# Fitting a helical minibinder to cytochrome P450 51

Exposed aromatic and aliphatic side chains offer a binder surface to bury, but covering them can also strip water from nearby polar groups, which then need new partners. This site on cytochrome P450 51 from Gammaproteobacteria posed that problem, combining tryptophans, phenylalanines and leucines with an arginine, glutamines and accessible backbone.

Target sequence: MPSAQADILIHAPIDLVWQVMTDIDNYRQWNPFVEHIECADTPLRLGSDLTLHIHFSNGWQRQEIERITRLEPPAEHAGIKRAALQYMFTGFLHEWNLVRGQRPQLIEQRGVGQTHYHTEETLTGWLSWATPIKQVQDGFERHAAALKARCEALAGQTA

Starting 90-residue minibinder: DIADKVRTVSQLADALLRAFRNDRDRDRDRDRRDRDRDRLRDALQRVVQGGGDSFRDGLRDVIQLIFELAPDDRTLRTLLMALFEVLAAQ

The predicted pose of the binder on its target:
């Protein structure tokens, strides 16, 4: 089963990282992979459909509609502050079991002004073996690095 | 029936070319489109003419190109249905 993942340490408070992750109207200012997002729901909620505009490093682009399945603001869980934003494929790829997957974006406080970001996706379904997983892996890495850069710049401005 | 397979391969190739972004011609975009067209032609030929590992590798390449070239779910569905029609004609 093809999979992609990225992990990065962000030198910014978890609440700031969460604000950047959920401020979908401003993704085009920082995110080279998810270049922008359209959503009819204001504010975001569980079950909101996001139109993601995906830009790959080789120059091709696509729009995907994905549904929010986790929207968990920073809160303590067993003494550790964590948050989660997760969305999944919908439409015919999912309904026909051709490609299924969901993408959690998980953040965890690791110290004063330190936040760990993790994202992953494992693809299943009859056509998952032929998906362009290397481009997805590249995209997750670019996304994580850009989130780090954005959050650290914002944290330096408010420090 | 080779004539039918050639026509279906041409239809799939035309659909994939229409799925390329209709951006204004740029040298980089034109060169990538030419490479993608060559990859598509070669992969489709292996699907139509190949067996065993050659067919499987060709099929992977065609499906991967379809995922890479389709800009949205509507286009992706159209291209996958065209591919399924090619496969059913085999």

Structures and binding outcomes alike came from computation, and nothing was measured. Each round applied script-chosen changes to the running best, which was initially the starting design.

Binder helix 3 began against the target loop spanning L127 to P132, and helix 4 against target F92, L93 and W96. The binder loop between them met the target strand carrying R62 and Q63.

## Round 1

A70V+R77H was predicted to impair binding. Binder A70, in the connecting loop, had grazed target Q61 and R62, while R77 in helix 4 had rested on target F92 and W96. The variant had no reliable placement, so crowding by valine could not be distinguished from the shorter reach of histidine.

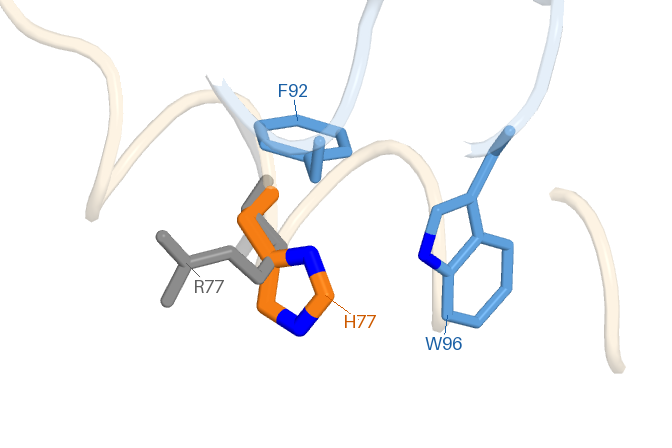
R77H near target F92 and W96, with the old side chain gray, the new one orange and target residues blue. Dashes in these pictures mark polar contacts in a single prediction; the text counts only contacts that most of the models share.

## Round 2

D36S+Q64S+L69M was predicted to improve binding and became the running best. Binder positions 36 (helix 2) and 69 (helix 3), previously without lasting contacts, now met target W60, as did binder R32. Binder Q64 had hydrogen-bonded to the backbone of target T131 and touched P132; S64 instead formed a backbone-to-backbone bond with target A130. Binder E68 left target W60 and bonded to N58. Fuller coverage of the tryptophan was a plausible cause, though no change was isolated.

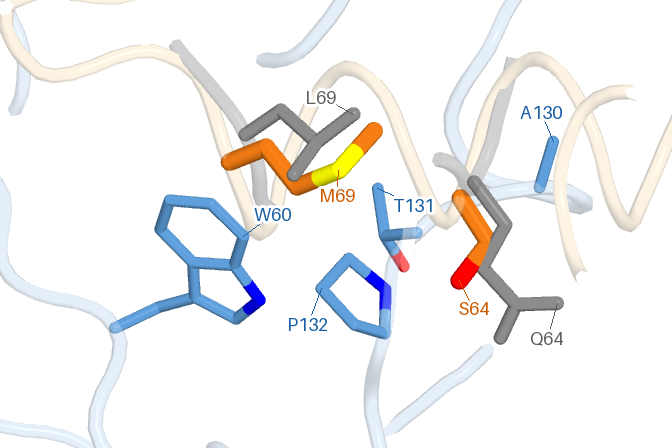
Q64S and L69M with target W60, A130, T131 and P132.

## Round 3

F20V+D53R also improved predicted binding and was carried forward. In binder helix 1, V20 brushed target W60, where phenylalanine had made no steady contact. Position 53 in helix 3 stayed off the target despite its reversed charge. These contacts did little to explain the gain.

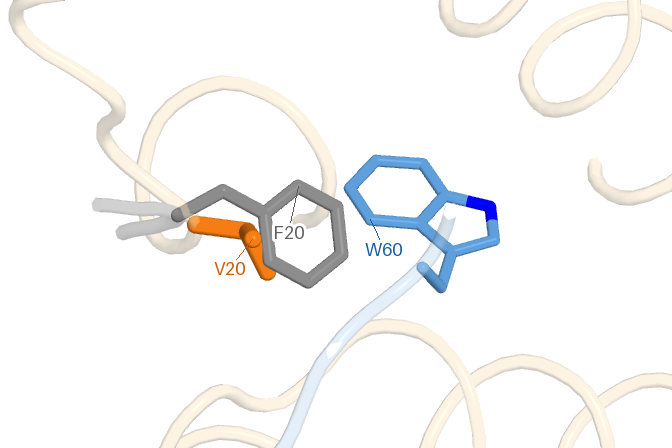
F20V beside target W60.

## Round 4

With A15L+S64H+L76A, predicted binding was greatly impaired. No dependable complex emerged. Binder A15 had lain away from the interface, S64 had bonded to target A130, and L76 had covered target F92 and L93. Trimming that leucine may have sacrificed nonpolar burial, while histidine may have crowded the target loop.

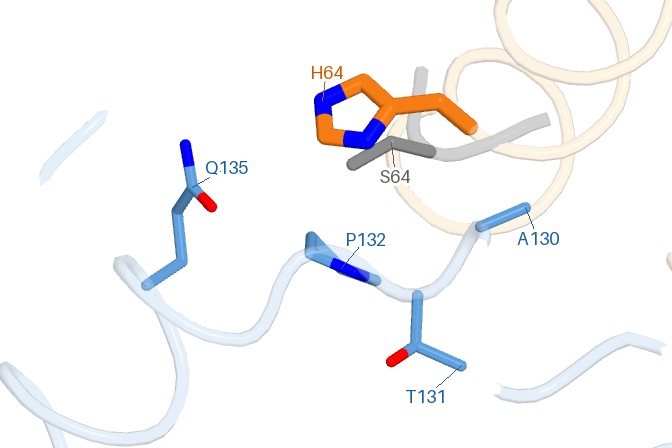
S64H near target A130, T131, P132 and Q135.

## Round 5

I63Y+E68Q was predicted to impair binding severely. In binder helix 3, I63 had sat against target A130, and E68 had bonded to target N58 while touching P132. The variant could not be placed with confidence. Glutamine can still hydrogen-bond, so the bulky tyrosine was a reasonable, unproven suspect.

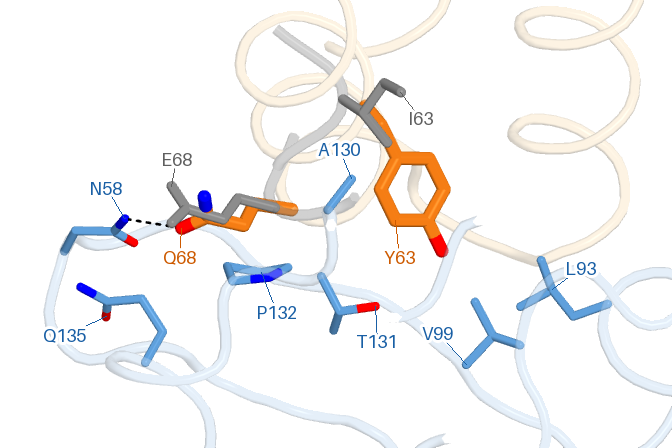
E68Q and I63Y with target residues including N58, A130 and P132.

## Round 6

S36A+E68L was predicted to improve binding, giving a new running best. Binder S36, by then hydrogen-bonded to target W60, became an alanine resting against it. Binder L68 gave up the glutamate's bond to target N58, kept P132, and added F56, W60 and Q135. Leucine probably suited this largely nonpolar patch because it avoided the cost of burying a charge, although alanine may have contributed.

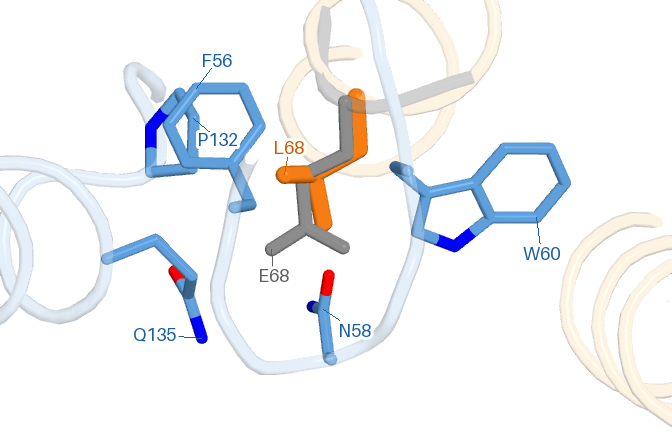
E68L among target F56, N58, W60, P132 and Q135.

## Round 7

A large impairment of binding was predicted for L68T+D72K+D73G. Threonine shortened the binder leucine lying on target F56 and W60, and lysine put a positive charge in the binder loop near target R62. Glycine removed the salt bridge from binder D73 to that arginine, along with its side chain against target F92. Any of these could have explained why no credible complex formed in the model.

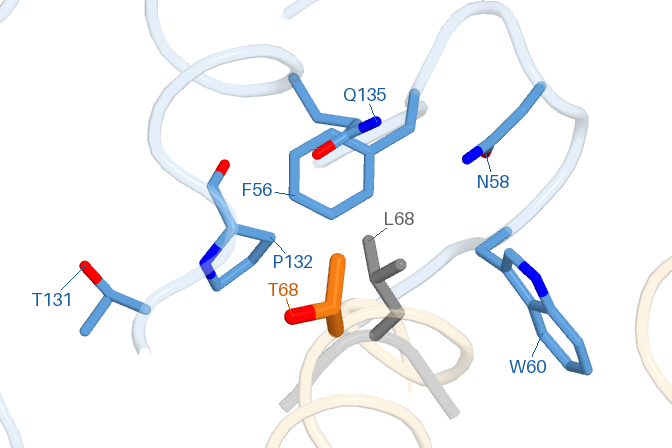
L68T, laid onto the earlier design's pose, near target F56, W60, P132 and Q135.

## Round 8

R33Y+R39D+D72N was predicted to improve binding and replaced the running best. In binder helix 2, Y33 lay against target W60, which arginine had not steadily touched. Position 39 remained off the target, and N72, like the aspartate, only skimmed target R62 and Q63. The added aromatic contact offered the simplest explanation, though it was not tested alone.

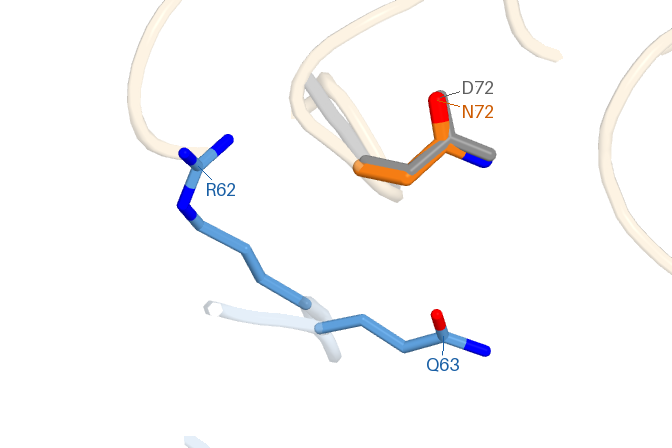
D72N beside target R62 and Q63.

## Round 9

S64F+P71F+R77I sharply impaired predicted binding. Binder F64 touched target T131 and P132 but lacked serine's backbone bond to A130. F71 kept the binder loop's backbone bond to target Q63 and added side-chain contact, while I77 held target F92 without W96. Binder I63 gained target W129, but binder R56, L68 and M81 lost target W129, Q135 and W96, respectively. The added bulk may have shifted both helices.

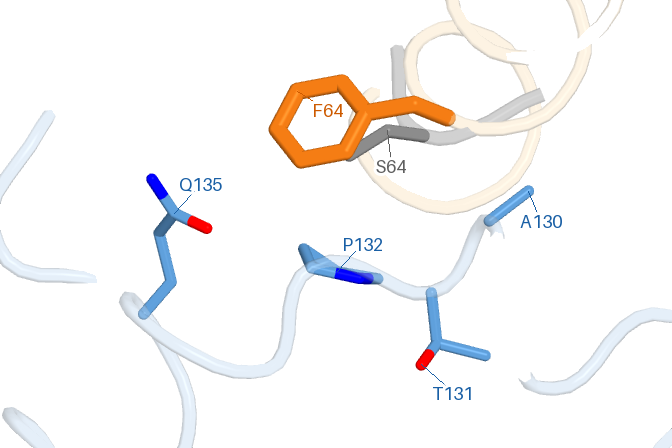
S64F with target A130, T131, P132 and Q135.

## Round 10

R28Q+R77E was predicted to impair binding. Binder loop position 28 made no steady contact in either form. Binder E77 retained target F92 but lost W96, as did binder M81. Uncovering this tryptophan may have been the cost, though glutamate was not necessarily responsible.

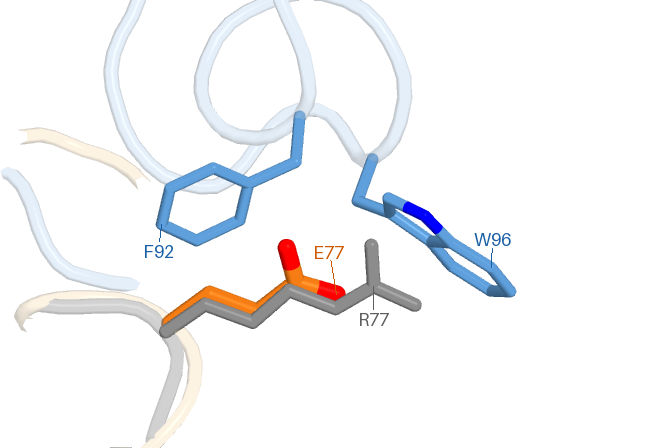
R77E near target F92 and W96.

## Round 11

For R56F+F67V+N72G, the model predicted greatly impaired binding. It found no trustworthy arrangement. Binder R56 had touched target W129 and N72 had been peripheral, whereas F67 had nestled among target L93, V99, L127, T131 and P132. Valine probably could not fill that hydrophobic space, although the other changes might also have mattered.

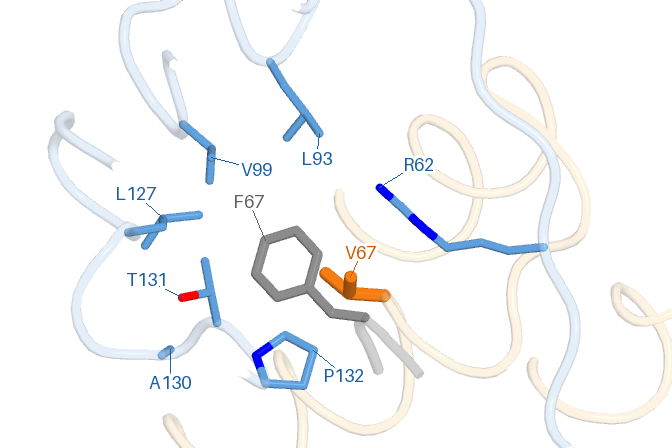
F67V among target residues including L93, V99, L127, T131 and P132.

## Round 12

L59G+R77E was predicted to impair binding heavily. Binder L59 had covered target W129, and R77 target F92 and W96; the variant's placement was uncertain. Since R77E had accompanied a milder loss in round 10, suspicion fell on glycine, which removed a nonpolar side chain and could have destabilized helix 3.

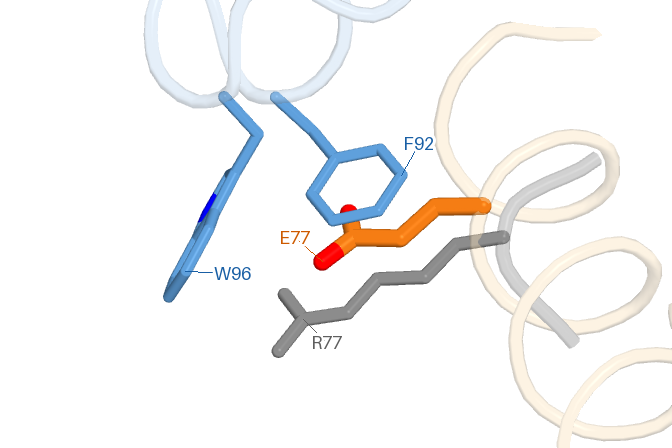
R77E with target F92 and W96.

## Round 13

Predicted binding was much impaired by L68F+L76P. The complex could not be modelled reliably. Phenylalanine may have overfilled the space binder L68 occupied beside target F56, W60 and P132. Proline, which lacks a backbone amide hydrogen, could equally have distorted helix 4 where binder L76 had met target F92 and L93.

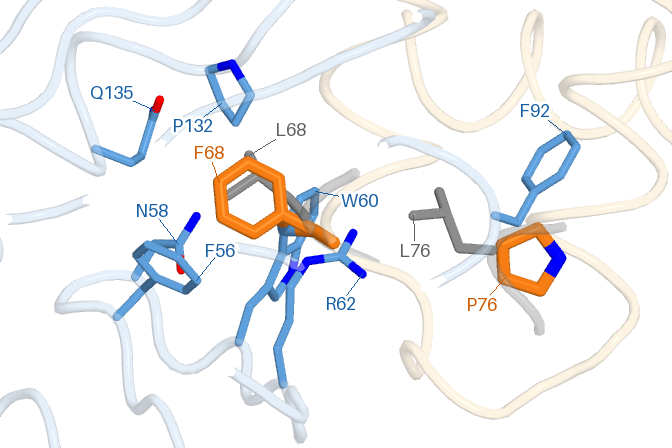
L68F and L76P with target residues including F56, W60, F92 and P132.

## Round 14

R60E+I63Q+L68I brought a large predicted impairment of binding. Binder R60 had lain along target W129 and A130, with I63 also on A130. The changes reversed a charge beside an aromatic ring, made a nonpolar contact polar, and moved the branch at position 68 closer to the backbone. Without a dependable structure, their effects could not be separated.

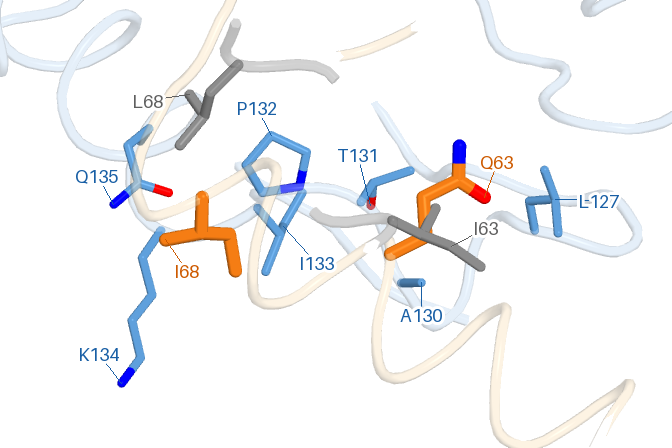
L68I and I63Q, laid onto the earlier design's pose, near target residues including A130, P132 and Q135.

## Round 15

L76V+R77F+L80F was predicted to impair binding. In binder helix 4, V76 kept target F92 but lost L93, F77 retained F92 and W96, and F80 kept L127 but lost F92. Binder S64 and F67 gained contacts with target A130, yet binder R56 and L59 left target W129 and binder M81 left W96. Shape seemed to matter more than hydrophobicity alone.

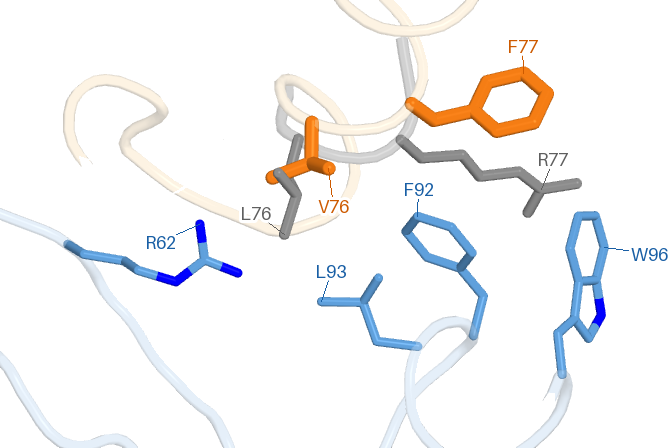
L76V and R77F with target R62, F92, L93 and W96.

## Round 16

L17M+R77E left predicted binding essentially unchanged, and the running best stood. Position 17 in binder helix 1 stayed off the target. Here binder E77 touched both target F92 and W96, as arginine had. Read with round 10, this suggested that keeping W96 covered mattered more than a positive charge at position 77.

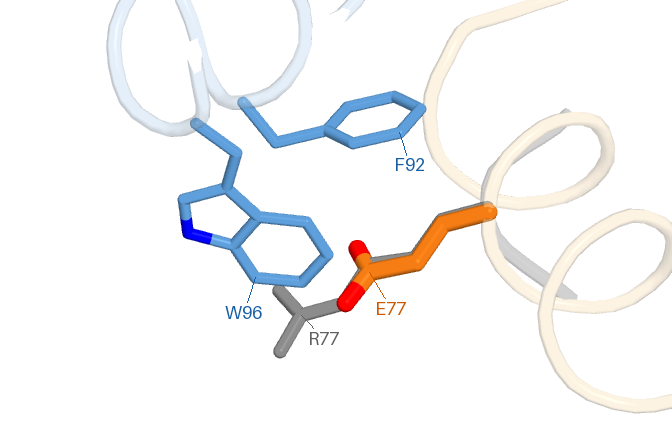
R77E alongside target F92 and W96.

## What the predictions favored

The best design came from round 8 and carried F20V+R33Y+D36A+R39D+D53R+Q64S+E68L+L69M+D72N. Its interface was confidently modelled, and it was predicted to bind far better than the start.

Final sequence: DIADKVRTVSQLADALLRAVRNDRDRDRDRDRYDRARDDLRDALQRVVQGGGRSFRDGLRDVISLIFLMAPNDRTLRTLLMALFEVLAAQ

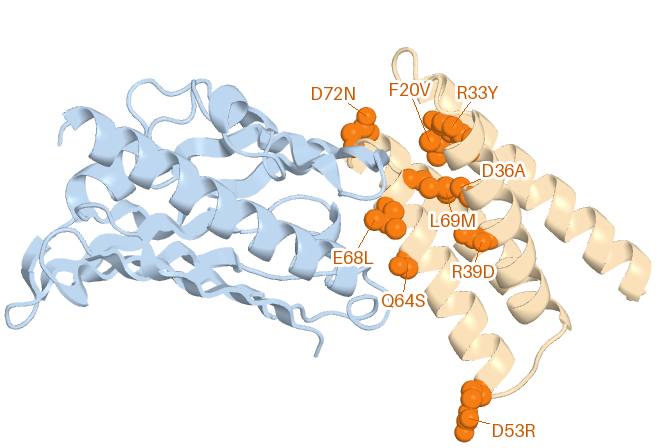
The final complex, with the target pale blue, the binder pale orange and side chains differing from the start as orange spheres.

The predictions favored surrounding target W60 with largely nonpolar surface, supplied by binder Y33, A36, L68 and M69 and flanked by R24 and R32. In helix 3, the favored arrangement had leucine at 68, phenylalanine at 67 against target L93, V99 and L127, and a small serine at 64. Binder R56, L59, R60 and I63 covered target W129 and A130. In helix 4, leucines at 76 and 80 lay on target F92, while positions 77 and 81 reached W96. Binder D73 supplied an acidic partner for target R62, and the backbone of binder P71 bonded to target Q63.

Because changes always came in groups, the cautions apply to combinations. The predictions disfavored those that enlarged positions 63 or 64, replaced L68, shrank F67 or L76, put glycine or proline into the contacting helices, or uncovered target W96 or W129.